The target is a pyridoxamine 5'-phosphate oxidase-related, FMN-binding protein from Granulicella sibirica.

Target sequence: MPHLVTLLPDGTPRTSPAWFSYDGEFLKFTATTSHIVYTTIATNPHVAVSIADPQYGMRYLEIRGVIEKIEPDPEATLLYAVGKKHNYEFAPQAVLPAPRVILWMRPTATTSFNGSK

Starting nanobody, numbered sequentially along the chain: EVQLVESGGGLVQAGGSLRLSCVASGITVSTSSLAWYRQPPGNERDWVATIIGSSTSYADSVKGRFTVSRDNAKNTLYLQMNSLEPEDTATYYCWDLKHNIWGQGTLVTVSS

Predicted starting complex, target first:
Amino acid sequence: MPHLVTLLPDGTPRTSPAWFSYDGEFLKFTATTSHIVYTTIATNPHVAVSIADPQYGMRYLEIRGVIEKIEPDPEATLLYAVGKKHNYEFAPQAVLPAPRVILWMRPTATTSFNGSK
Amino acid sequence: EVQLVESGGGLVQAGGSLRLSCVASGITVSTSSLAWYRQPPGNERDWVATIIGSSTSYADSVKGRFTVSRDNAKNTLYLQMNSLEPEDTATYYCWDLKHNIWGQGTLVTVSS
């Protein structure tokens, strides 16, 4: 399970679990405009993702980057696509609380740790 | 009530320049996250640029030619468009991300 780190307006970090789609250039995250992930990146677009190895938690990949594009997704296409990839059914679109967007993260740096030592 | 009004569009020859304006009311441009989109005739809206805080980002097709800036005194977002190409022909919209509000658009036509 990836964990996304965003910065509050005062520079304080926060983290939450987040599935994403990767197209070879961007990591794409789904959010609503009322969700704290969106409201934090609306003031500071610098983010990081931590992905731990499910078999050995000391082995991980960190990706740092910047949210470059925010795209309307009124049909929640990314939400349902990442749900399908992870065998999870999300609630129908008609009950969503606020406009949904796709957040496009460009990777700028990576760090990895093998955990073997 | 949040309103965005685009202006500055028109007919320009390829290689020319235009500056678009997005005048805002009901929000403060200096502290808002805003974007420019464009809709070519007969096509869907395409992302052009985003400004969040001091960070600006651009679609690959406009990088190096287009620049986003704010004028806080006039509560206005600008899009400076240089080296215009016929493919830049579109209606240009500004978008307030937080409130999901769009302007009415301003038409840019680039002739060859």

Every structure and binding change here is a computational prediction, with nothing measured at the bench.

S33R and S57L, applied to the starting binder, yield a much looser predicted binder. Ser33 in CDR1 lies against the target's Ala42 and hydrogen-bonds to its backbone, while Ser57 in CDR2 rests on the target's Glu68. With both enlarged, the nanobody can no longer be placed reliably. Crowding is plausible at either site, and we keep the starting sequence.

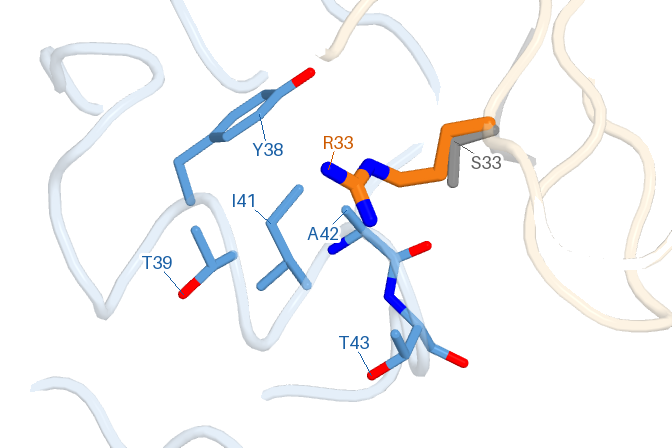
S33R, laid onto the earlier design's pose near target Tyr38, Ala42 and Thr43, with the old side chain gray, the new one orange and target residues blue. Only one of the repeated predictions is pictured each time, with dashes for its possible hydrogen bonds; some don't hold up in repeat predictions, and the text doesn't count them.

Under S33V and S55Y, predicted affinity moves sharply upward. Val33 gives up the hydrogen bond but stays against Ala42. In CDR2, Ser55 only grazes the target's Pro45 and Val66, whereas Tyr55 spreads across Asn44, Pro45 and His46, and aromatic rings generally sit well on proline. Elsewhere, the binder's Ile52 gains target Ile41, Trp95 gains Glu71, and Asp60 forms a salt bridge with Arg106, although Leu97 loses its backbone hydrogen bond to Tyr38. Both mutations enter the running best.

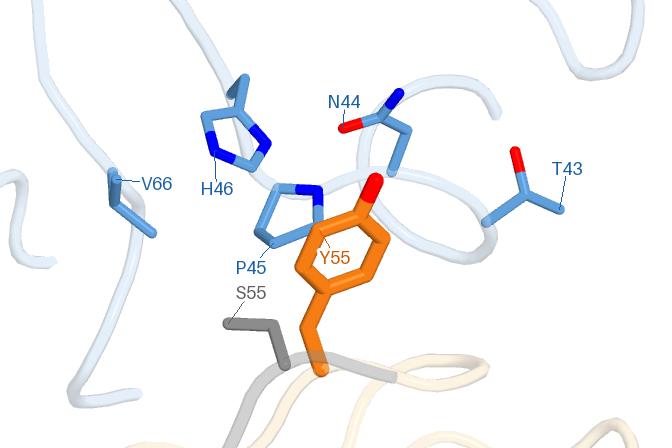
S55Y beside target Asn44, Pro45 and His46.

Once G53R is in the sequence, affinity is predicted to be higher. Gly53 in CDR2 hardly reaches the target's Ala42, while arginine supplies a side chain that lies against neighboring Thr43. The added surface probably helps, and Arg53 is carried forward.

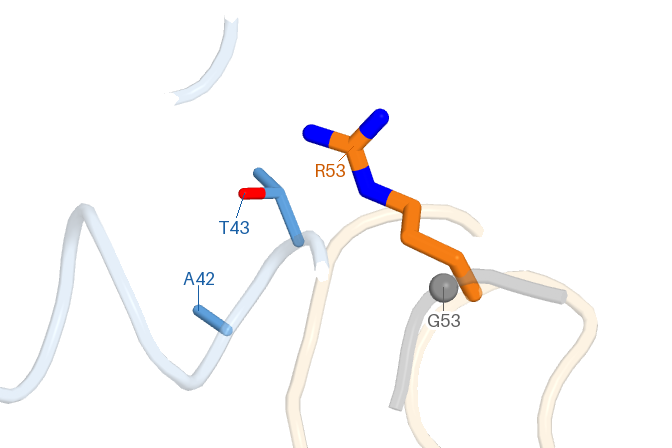
G53R with target Ala42 and Thr43.

Y55L, applied to the running best, yields a far looser binder in the model. Leucine keeps the target's Pro45 but lets go of Asn44 and His46. Contacts also disappear between the binder's Tyr37, Ile52 and Trp95 and the target's Glu71, Thr43 and Val101, respectively. Hydrophobicity alone seems insufficient here, so Tyr55 stays.

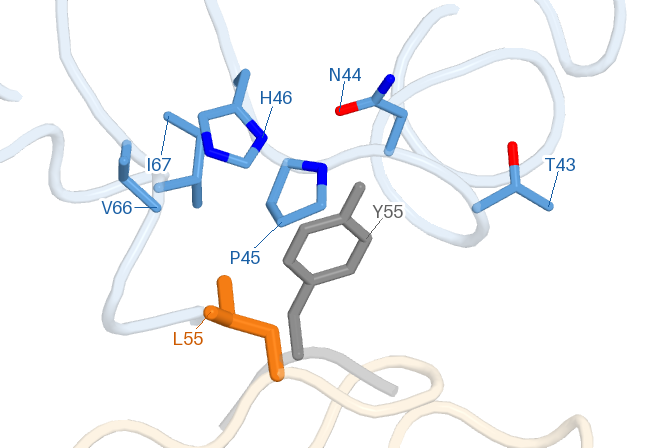
Y55L near target Asn44, Pro45 and His46.

Under T50R and R53V, computed affinity drops steeply. Thr50 in CDR2 hydrogen-bonds to the backbone of the target's Glu68, and Arg53 covers Thr43; without them, no dependable complex emerges. A long arginine may not fit where a short hydroxyl meets the target's main chain, though the change at 53 could contribute too. Neither is kept.

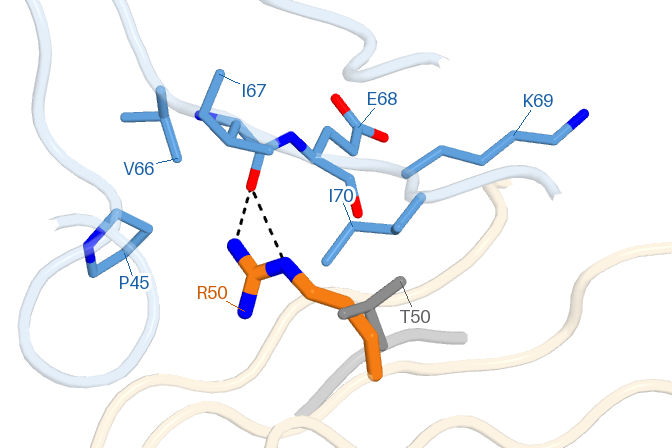
T50R beside target Ile67, Glu68 and Lys69.

Once V33L and Y55A are in, expected affinity is much lower, and the binding mode becomes uncertain. Alanine removes the ring covering the target's Asn44, Pro45 and His46, while leucine adds bulk where valine meets Ala42. Either could unseat the binder, and the running best stands.

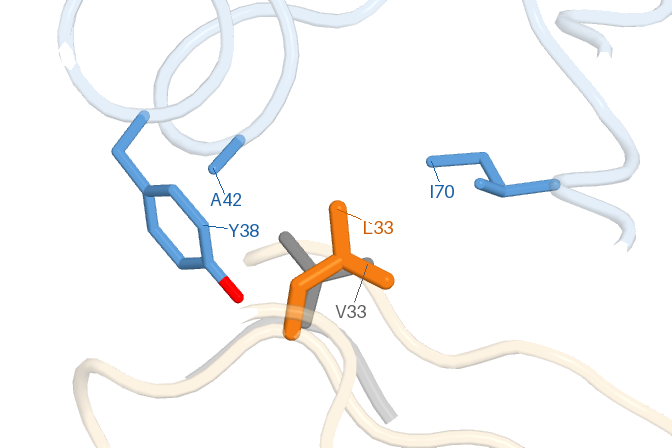
V33L among target Tyr38, Ala42 and Ile70.

Y55M and S57R together yield a much weaker predicted binder, again without a trustworthy placement. Methionine replaces the flat ring on the target's Pro45 with a flexible chain. Arginine at 57 might look like a partner for the target's Glu68, which Ser57 touches, but any benefit from that charge fails to show in this pair. We discard both.

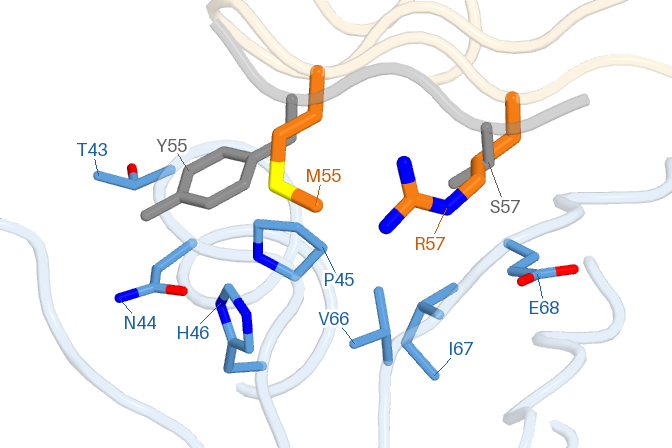
Y55M and S57R near target Pro45, His46 and Glu68.

Under R53D, modelled affinity moves downward. Aspartate still touches the target's Thr43, as arginine does, so the contacts do not explain the loss. Length or charge may matter, particularly with the target's acidic Glu68 and Glu71 in the wider site. Arg53 remains.

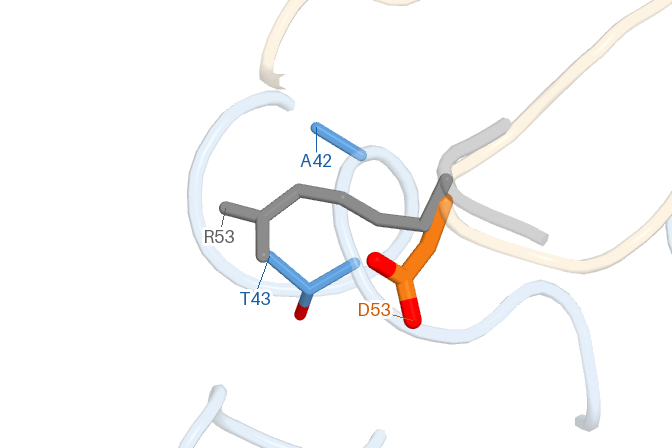
R53D next to target Ala42 and Thr43.

With V33S and S57N in the sequence, affinity is predicted to be far lower, and the nanobody finds no convincing position. Serine takes away valine's nonpolar contact with the target's Ala42, and asparagine enlarges the residue against Glu68. Since the starting binder docks with Ser33, I suspect position 57, but the pair cannot establish that. Both are dropped.

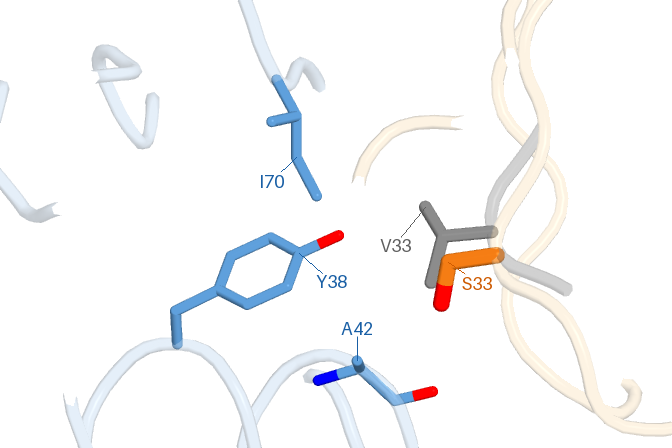
V33S near target Tyr38, Ala42 and Ile70.

S32P and Y55F, applied to the running best, yield a looser predicted binder. Ser32 in CDR1 has no lasting contact, whereas proline reaches the target's Ala42, and Phe55 covers the same Asn44, Pro45 and His46 as tyrosine. The binder's Asn100 picks up target Pro99, but Ile52 loses Ile41 and Thr43, and Tyr37 loses Glu71. Either a stiffened CDR1 or the missing hydroxyl could be responsible, and neither change is retained.

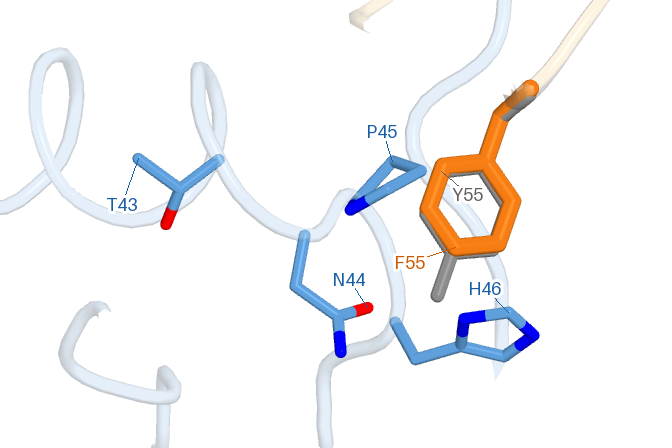
Y55F against target Asn44, Pro45 and His46.

Under W95F and K98H, both in CDR3, predicted affinity falls a long way. Trp95 spans the target's Ile70, Glu71, Pro72 and Val101, of which the smaller phenylalanine holds only Pro72. Lys98 lies against the target's Tyr38, while histidine merely brushes Thr33, Tyr38 and Pro99. The binder's Tyr37 and Trp102 also leave Glu71 and Pro72, respectively. This patch probably needs the indole's breadth, although histidine may share the blame. The running best is unchanged.

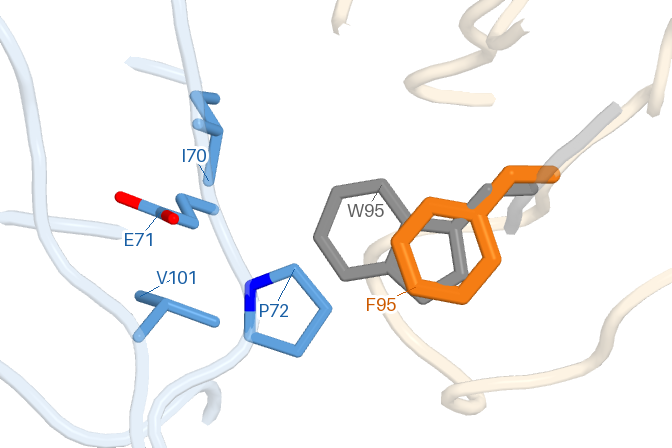
W95F with target Ile70, Glu71, Pro72 and Val101.

Once R53W and Y55G are in the sequence, computed affinity is much lower, with no reliable docking. Glycine strips away the side chain covering the target's Asn44 to His46 and makes CDR2 more flexible, while tryptophan puts a rigid ring where arginine meets Thr43. A ring at 53 apparently cannot stand in for the one at 55, and we keep neither mutation.

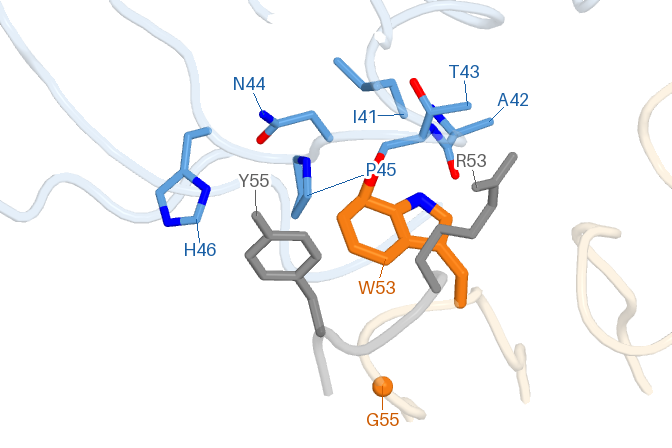
R53W and Y55G along the target from Ile41 to His46.

T56I and L97V, applied to the running best, yield a tighter predicted binder. Position 56 in CDR2 makes no persistent target contact as either residue. In CDR3, Val97 keeps leucine's contacts with the target's Tyr38 and Ile70 but releases Thr33, to which the binder's Lys98 now makes a backbone hydrogen bond, leaving Tyr38. The binder's Thr50 gains target Ile70 and Asn100 gains Pro99, while Tyr37 loses Glu71 and Trp102 loses Pro72. The shorter valine may let CDR3 settle differently, though an indirect effect of Ile56 remains possible. Both join the running best.

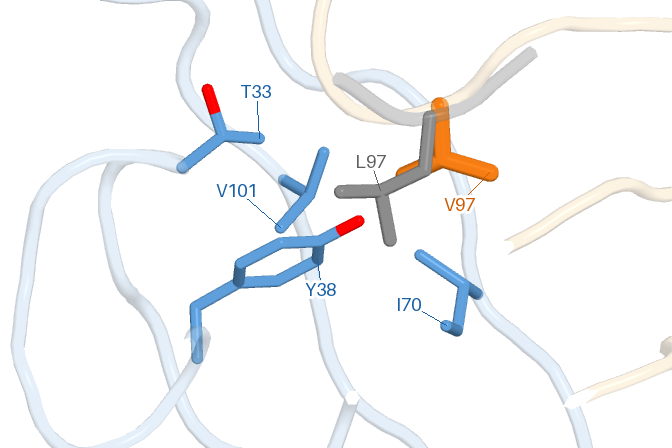
L97V among target Thr33, Tyr38, Ile70 and Val101.

Under K98Q, predicted affinity essentially does not move. Glutamine makes the same hydrogen bond to the target's Thr33, and because that bond uses the binder's backbone, lysine's charge appears dispensable. With nothing gained, Lys98 stays.

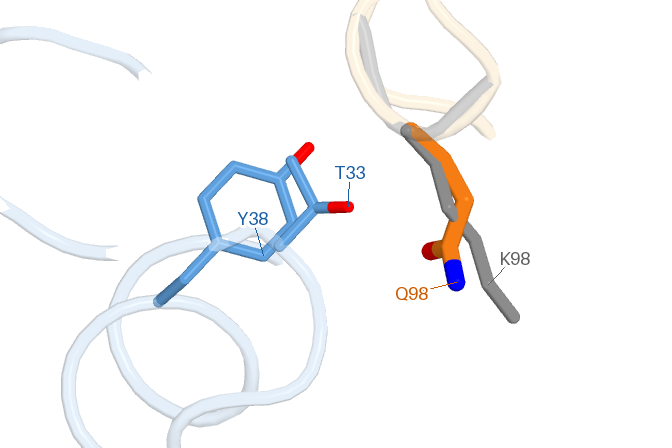
K98Q near target Thr33 and Tyr38.

With I52K and Y55H in place, expected affinity is far lower. Ile52 in CDR2 nestles against the target's Ile41, Ala42, Thr43 and Pro45. Lysine loses Thr43 but adds a hydrogen bond to the backbone of Ile67. His55 retains only Pro45, and the binder's Arg53 comes off Thr43. The new bond seems poor compensation for thinner packing and a charge in a largely nonpolar spot, and the design is set aside.

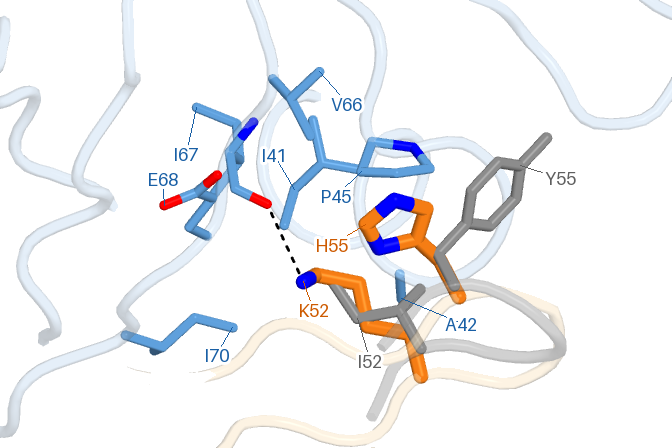
I52K and Y55H near target Ile41, Ala42, Pro45 and Ile67.

V33S and N100V yield a looser binder in the prediction. Ser33 only skims the target's Tyr38 and Ala42, where valine sits firmly on Ala42. In CDR3, Val100 touches the target's Pro99 just as asparagine does, and the binder's Trp102 regains Pro72. The weakened contact at 33 is the likelier cause, though it is not isolated, and the running best holds.

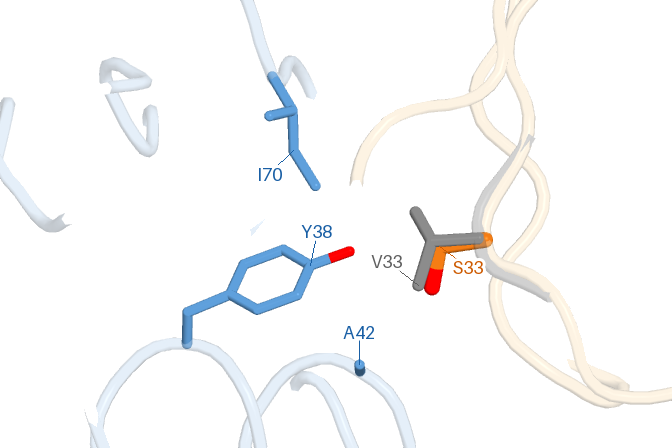
V33S beside target Tyr38 and Ala42.

Under T50I and K98L, modelled affinity moves sharply downward and the complex becomes ill-defined. Isoleucine lacks the hydroxyl with which Thr50, lying against the target's Ile70, can bond to the Glu68 backbone. Leucine could in principle preserve Lys98's main-chain bond to the target's Thr33, as glutamine does. That points toward position 50 without proving it, and neither mutation is kept.

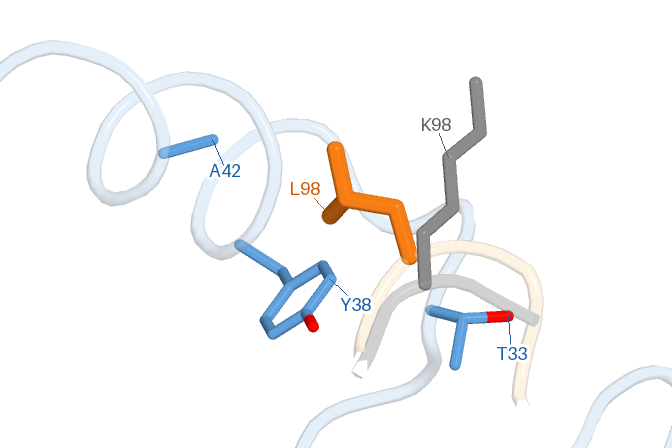
K98L with target Thr33, Tyr38 and Ala42.

Once Y55R is in the sequence, predicted affinity is about the same. Arginine keeps the target's Pro45 and trades Asn44 and His46 for Val66, while the binder's Ile52 loses Thr43 and Asp60 loses its salt bridge to Arg106. The contacts alone do not explain the tie. Perhaps a long side chain with a flat end can substitute for the ring in a way leucine cannot. Tyr55 is retained.

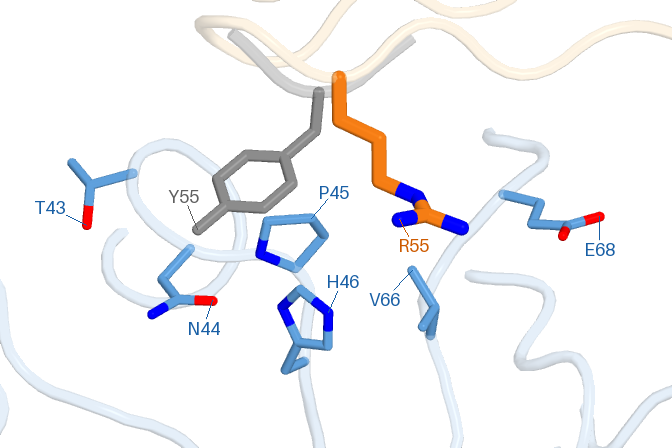
Y55R near target Pro45, His46 and Val66.

The best design overall carries S33V, G53R, S55Y, T56I and L97V. It has a confidently modelled interface and is predicted to bind far better than the starting nanobody.

Final sequence: EVQLVESGGGLVQAGGSLRLSCVASGITVSTSVLAWYRQPPGNERDWVATIIRSYISYADSVKGRFTVSRDNAKNTLYLQMNSLEPEDTATYYCWDVKHNIWGQGTLVTVSS

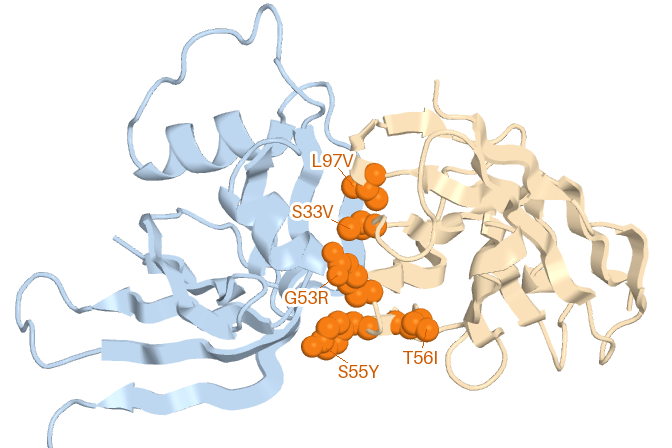
The final complex, with the target pale blue, the binder pale orange and side chains that differ from the start as orange spheres.

The predictions favor a binder that covers the target from Ile41 to His46, with compact nonpolar residues at binder positions 33 and 52, arginine at 53, and a large, flat-ended side chain at 55, either tyrosine or arginine. Along the target's strand from Glu68 to Pro72, they favor keeping the binder's Thr50 and framework Tyr37 for hydrogen bonds to the backbone, Trp47 against Glu68 and Lys69, a small serine at 57, and the broad Trp95 reaching across to Val101. Valine at 97, introduced together with Ile56, suits the target's Tyr38 and Ile70, while binder position 98 accepts lysine or glutamine.

The clearest things to avoid are leucine at 55 and aspartate at 53. On the less certain evidence of paired mutations, the predictions also disfavor added bulk at 33 or 57, replacing Thr50, a charge at 52, and smaller side chains at 33, 55 or 95.